# Design review of a nanobody against Sesamum disease resistance RPP13-like protein 3

The target was disease resistance RPP13-like protein 3 from Sesamum, possibly a single domain of it: MGGIGKSTLPREVYNHVDVAARFECRAWAAVSREFNPKEIIKSLMLQLLDREEKREMLEIMEKSDLQNVKNMLHQQLQGKRYFIVLDDVWQEEAWESLTGAFPDEEAYIEM

The starting nanobody, numbered sequentially along its chain, was: QVQLVESGGALVQPGGSLRLSCAASGFTVRGRNARWYRQAPGKEREWVAGMYPKWLVNSYEDSVKGRFTISRDDARNTVYLQMNSLKPEDTAVYYCNVEYDRDYWGQGTQVTVSS

The structures and binding effects described here may be plausible, but all were computed rather than measured.

Trial 1. Asn58Pro, in the nanobody's CDR2 loop, was predicted to weaken binding greatly. Asn58 had made a backbone hydrogen bond to target Asn68, and the variant could not be placed reliably on the target. Proline lacks an amide hydrogen and restricts the backbone, either of which could have disrupted that bond. The starting design remained the parent, the best design so far and the basis for the next trial.

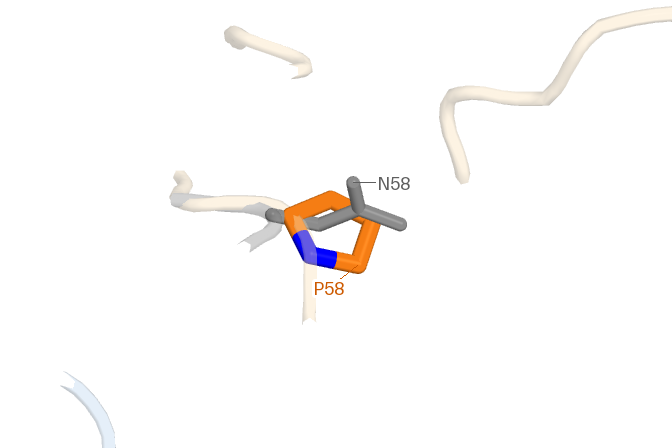
Asn58Pro is overlaid on the parent's pose, with the old side chain gray and the new one orange; target residues, blue in these close-ups, are too distant to appear here. The close-ups each come from a single predicted structure, whose polar contacts are dashed; some don't hold up in repeat predictions, and the text doesn't count them.

Trial 2. Arg32His, in CDR1, was predicted to leave binding about the same. Neither side chain kept a steady contact with the target, which probably explained the indifference. The substitution was not kept.

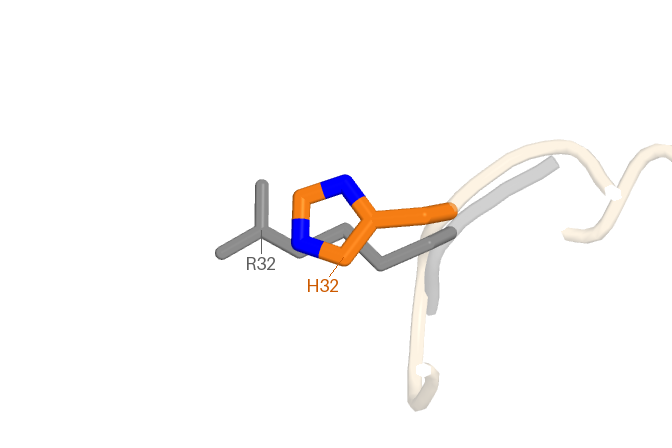
Arg32His is shown with no target residue near enough to draw.

Trial 3. The Asn58Asp+Ser59Tyr variant was expected to be a far weaker binder and was dropped. In the parent, the Asn58 backbone bonded to target Asn68, and Ser59 made a hydrogen bond to the backbone of target Lys63. No dependable pose emerged for the variant. The new negative charge, the bulky ring or both could have been responsible.

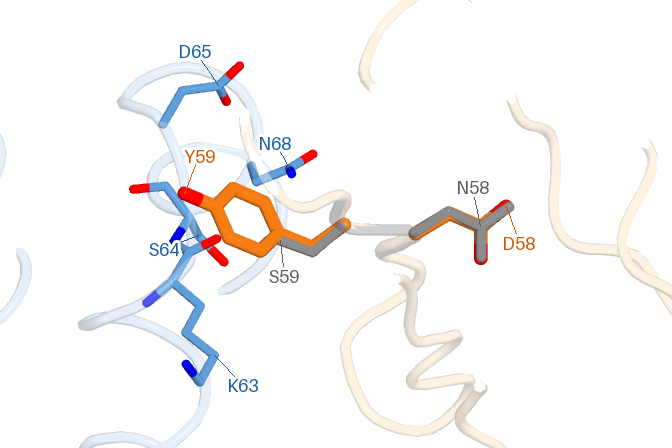
Asn58Asp+Ser59Tyr is overlaid on the parent's pose beside target Lys63, Ser64, Asp65 and Asn68.

Trial 4. Tyr52Ile, in CDR2, was predicted to weaken binding sharply. Tyr52 had rested against target Ile60, whereas the variant's placement was uncertain. Isoleucine is hydrophobic, but its shorter, branched side chain probably could not replace the broad face of the ring. Tyrosine stayed.

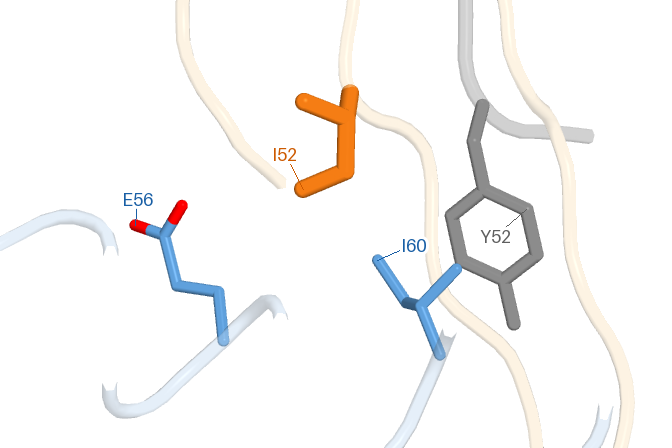
Tyr52Ile is shown with target Glu56 and Ile60.

Trial 5. With Lys54His in CDR2, the nanobody was expected to be a much weaker binder. Lys54 had formed a salt bridge with Glu53 on a target helix, and the variant had no convincing pose. Histidine is shorter and mostly uncharged at neutral pH, so it was probably a poor partner for the glutamate. The parent was retained.

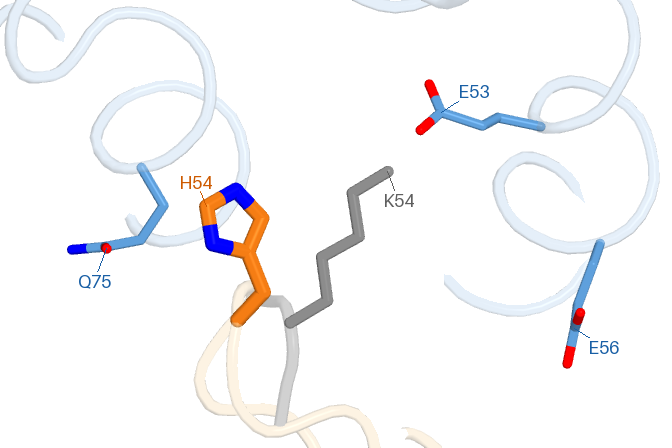
Lys54His is shown with target Glu53, Glu56 and Gln75.

Trial 6. Leu56Gln, also in CDR2, was predicted to weaken binding and was set aside. Leu56 had lain against target Gln75, while the variant could not be positioned with confidence. Although Gln75 has a polar tip, its methylene groups may have been better matched by a nonpolar neighbor.

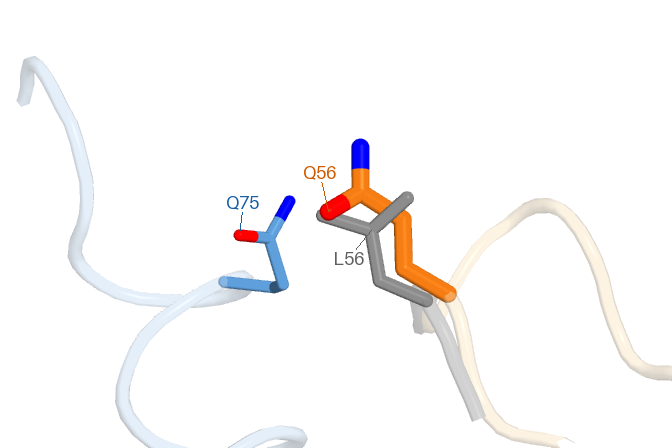
Leu56Gln appears beside target Gln75.

Trial 7. Lys54Asn was predicted to weaken binding severely. The parent's salt bridge to target Glu53 gave way to a complex with no reliable arrangement. Like histidine, asparagine can form hydrogen bonds but lacks lysine's reach and full charge, suggesting that polarity alone was insufficient here. Lysine stayed.

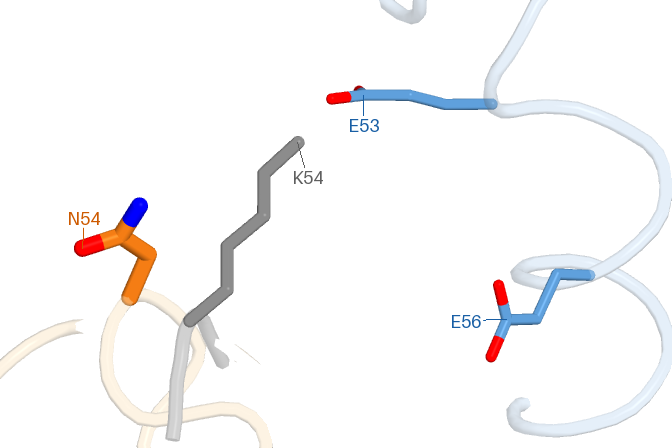
Lys54Asn appears with target Glu53 and Glu56.

Trial 8. Val57Ile, in CDR2, was predicted to strengthen binding. Valine had touched target Asn68; isoleucine kept that contact and also reached Met72, a helical turn away. Nearby, binder Ser59 gained hydrogen bonds to target Ser64 and Asn68. The extra carbon plausibly filled space beside the methionine and helped the loop settle. This variant became the parent.

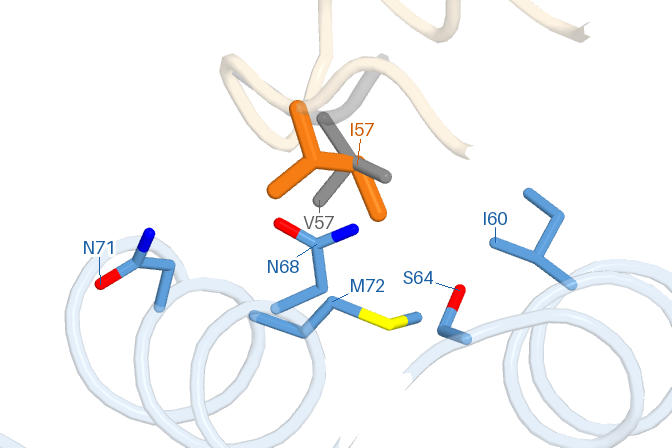
Val57Ile is shown among target Ile60, Ser64, Asn68, Asn71 and Met72.

Trial 9. Ile57Glu+Asn58Arg was expected to give a far weaker binder. The parent had Ile57 against target Asn68 and Met72, and the Asn58 backbone bonded to Asn68, but the variant yielded no trustworthy pose. A carboxylate would probably suit the nonpolar methionine poorly, though its effect could not be separated from that of the arginine. Neither substitution was kept.

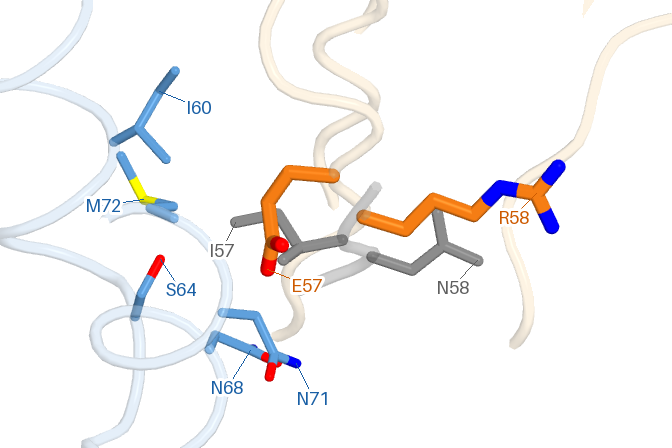
Ile57Glu+Asn58Arg is shown among target Ile60, Ser64, Asn68, Asn71 and Met72.

Trial 10. The Leu56Thr variant was expected to be a weaker binder and was discarded. Leucine had leaned on target Gln75, whereas threonine, probably too short, made no lasting contact. Binder Ser59 also lost its hydrogen bond to target Asn68. Bonds gained from the binder's Lys54 backbone to Gln75, and from Ser59 to the backbone of target Lys63, apparently did not compensate.

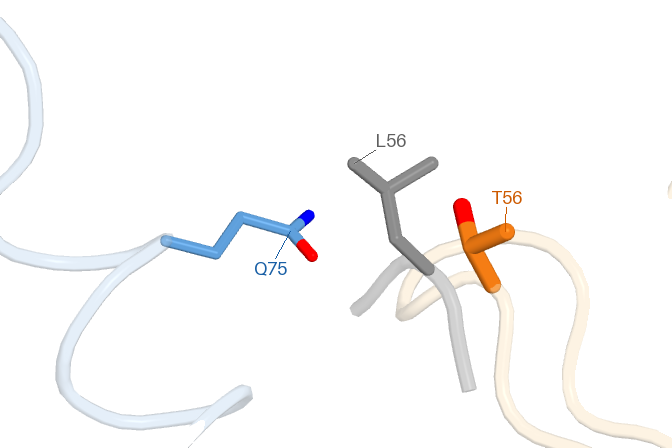
Leu56Thr appears beside target Gln75.

Trial 11. Leu56Tyr+Ile57His was predicted to weaken binding. Tyr56 did not maintain leucine's contact with target Gln75, and His57 met target Ile60 instead of Asn68 and Met72. The binder lost the hydrogen bonds from Asn58 to target Asn68 and from Ser59 to target Ser64 and Asn68. Binder Tyr52 now touched target Glu56, while binder Arg35 lay against target Glu59 and near the like charge of target Arg55. This suggested a shifted interface, attributable to neither substitution alone, and the parent stood.

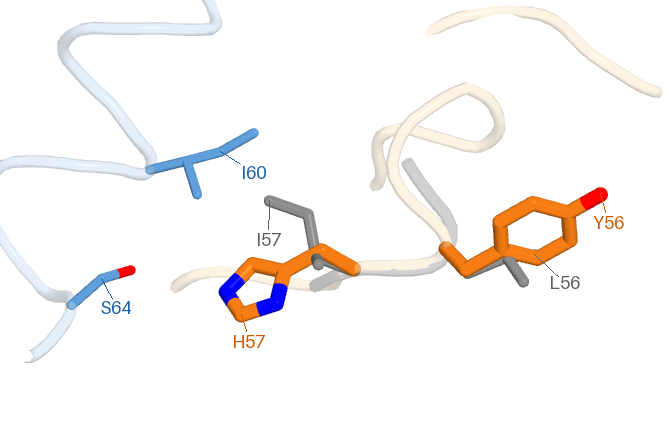
Leu56Tyr+Ile57His is shown with target Ile60 and Ser64, with the parent overlaid on the variant's pose.

Trial 12. With Lys54Arg+Asn58Gln, the nanobody was expected to be a stronger binder. Arg54 preserved the salt bridge to target Glu53 and added a hydrogen bond to target Gln76, which binder Trp55 now also touched. Gln58 retained the backbone bond to target Asn68. Arginine's broad guanidinium group can serve two partners, a plausible source of the gain, but neither substitution was tested alone. Both passed into the new parent.

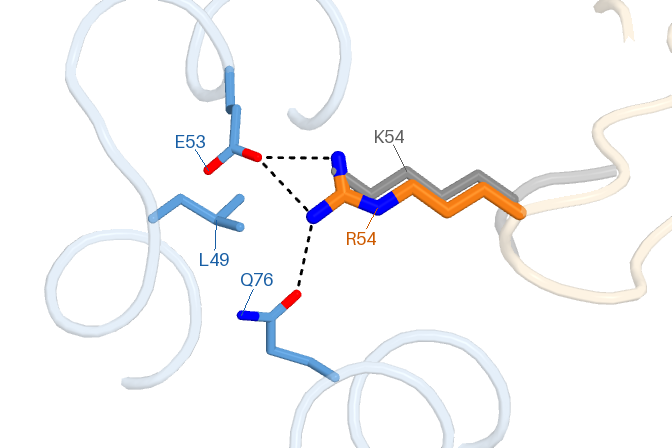
Lys54Arg is shown with target Leu49, Glu53 and Gln76.

Trial 13. Arg35Asp, in CDR1, was predicted to strengthen binding. Arginine had only grazed target Glu59, whereas aspartate formed a salt bridge with target Lys63. Binder Trp55 also regained a contact with target Ile60 seen in the starting design. Despite the glutamates along this stretch of the target, the lysine seemed to be the more useful partner for position 35. The substitution was carried forward.

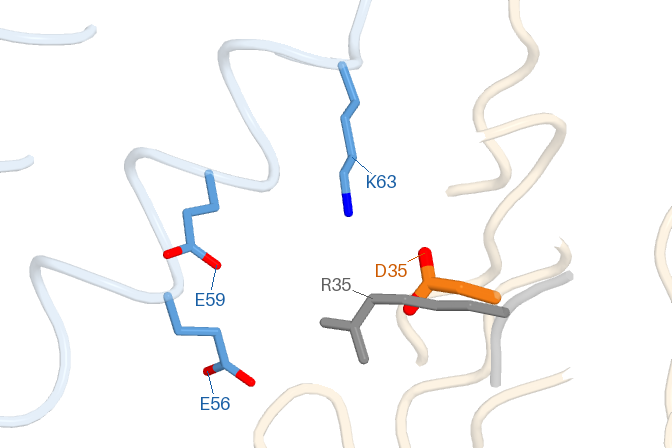
Arg35Asp is shown with target Glu56, Glu59 and Lys63.

Trial 14. Ile57Leu+Gln58Thr was expected to produce a weaker binder and was not adopted. Leu57 still met target Asn68 and Met72, and Thr58 kept the backbone bond to Asn68, so their own contacts did not explain the result. Binder Trp55 lost its contact with target Ile60, hinting that one or both changes in side-chain shape had nudged the loop.

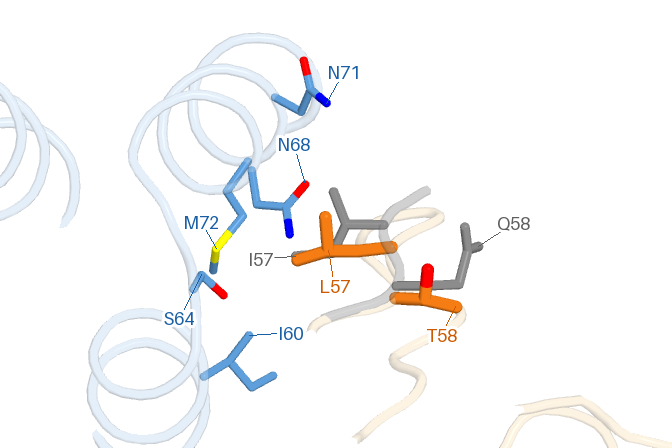
Ile57Leu+Gln58Thr is shown among target Ile60, Ser64, Asn68, Asn71 and Met72.

Trial 15. Leu56Tyr alone was predicted to make little difference to binding. Tyrosine lay against target Gln75 as leucine had. Set beside the glutamine and threonine results, this suggested that the position needed a sizeable nonpolar surface, which a ring could also supply. It also cast suspicion on Ile57His in trial 11, although the parent had since changed. Leucine was retained.

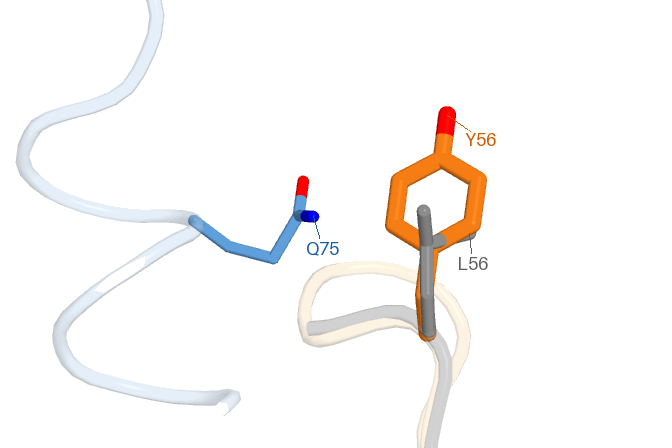
Leu56Tyr appears beside target Gln75.

Trial 16. The Gln58Ile variant was expected to be a weaker binder. The backbone hydrogen bond to target Asn68 dwindled to a glancing contact, and binder Trp55 came away from target Ile60. Binder Ser59 gained a bond to the backbone of target Lys63, and binder Arg102 a salt bridge to target Glu59, but these were evidently insufficient. Branching close to the backbone may have altered how the loop sat. Glutamine stayed.

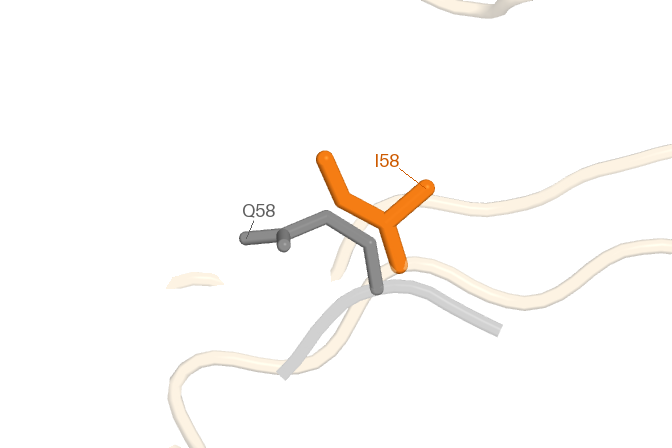
Gln58Ile is shown with no target residue within drawing range.

Trial 17. Asn33Val, in CDR1, was predicted to weaken binding greatly. Asn33 had made a hydrogen bond to target Glu56, which valine merely brushed. Valine's side chain has no hydrogen-bond donor and probably left the carboxylate short of a partner. The parent was kept.

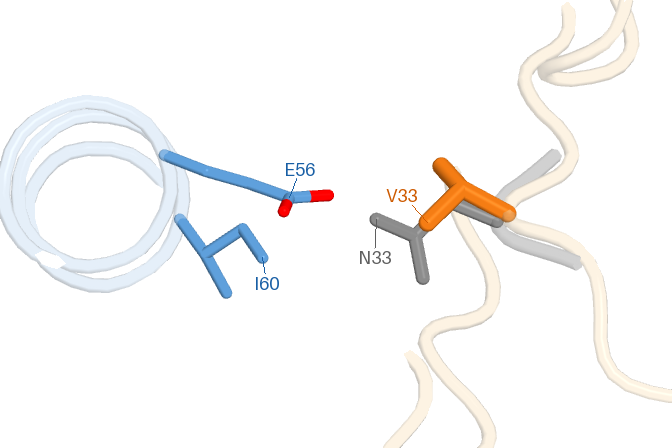
Asn33Val is shown with target Glu56 and Ile60.

The best design overall came from trial 13 and carried Arg35Asp+Lys54Arg+Val57Ile+Asn58Gln. It was expected to be a far stronger binder than the starting nanobody, although its interface was modelled with only moderate confidence.

Its sequence was: QVQLVESGGALVQPGGSLRLSCAASGFTVRGRNADWYRQAPGKEREWVAGMYPRWLIQSYEDSVKGRFTISRDDARNTVYLQMNSLKPEDTAVYYCNVEYDRDYWGQGTQVTVSS

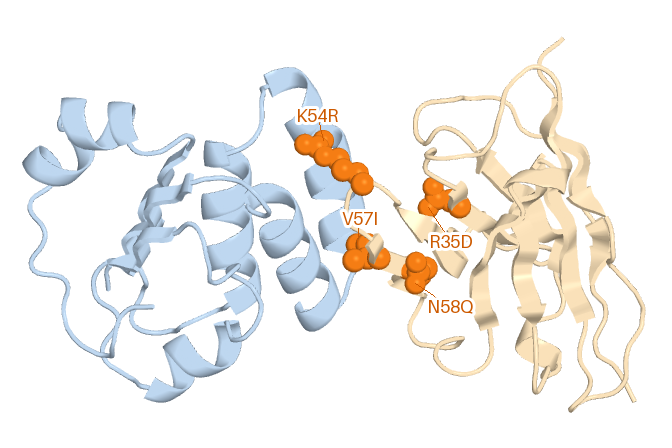
The whole final complex is shown with the target pale blue, the binder pale orange and the side chains of Arg35Asp+Lys54Arg+Val57Ile+Asn58Gln as orange spheres.

On this largely helical site, the predictions favored an interface carried mainly by CDR2, with large nonpolar side chains at its center. Binder Tyr52 covered target Ile60, and binder Trp55, which was never varied, lay against target Met45, Ile60 and Met72. Position 56 accepted leucine or tyrosine against target Gln75, while position 57 did better with isoleucine, which reached target Met72, than with valine.

Around that center, they favored matched polar partners: a hydrogen-bond donor at binder position 33 for target Glu56, an acidic residue at 35 for target Lys63, and a long, positive side chain at 54 for target Glu53, with arginine also reaching Gln76. Asparagine or glutamine at 58 supported the backbone bond to target Asn68, and binder Ser59 bonded to target Ser64 and Asn68. In the framework, Trp47 touched target Lys63 and Lys65 paired with target Asp65, though neither was tested.

The predictions argued against valine at binder position 33, isoleucine at 52, shorter neutral residues at 54, glutamine or threonine at 56, and proline or isoleucine at 58. Glutamate, histidine or leucine at 57, charged residues or threonine at 58, and tyrosine at 59 fared poorly too, but were tried only in pairs, so the case against each was less certain.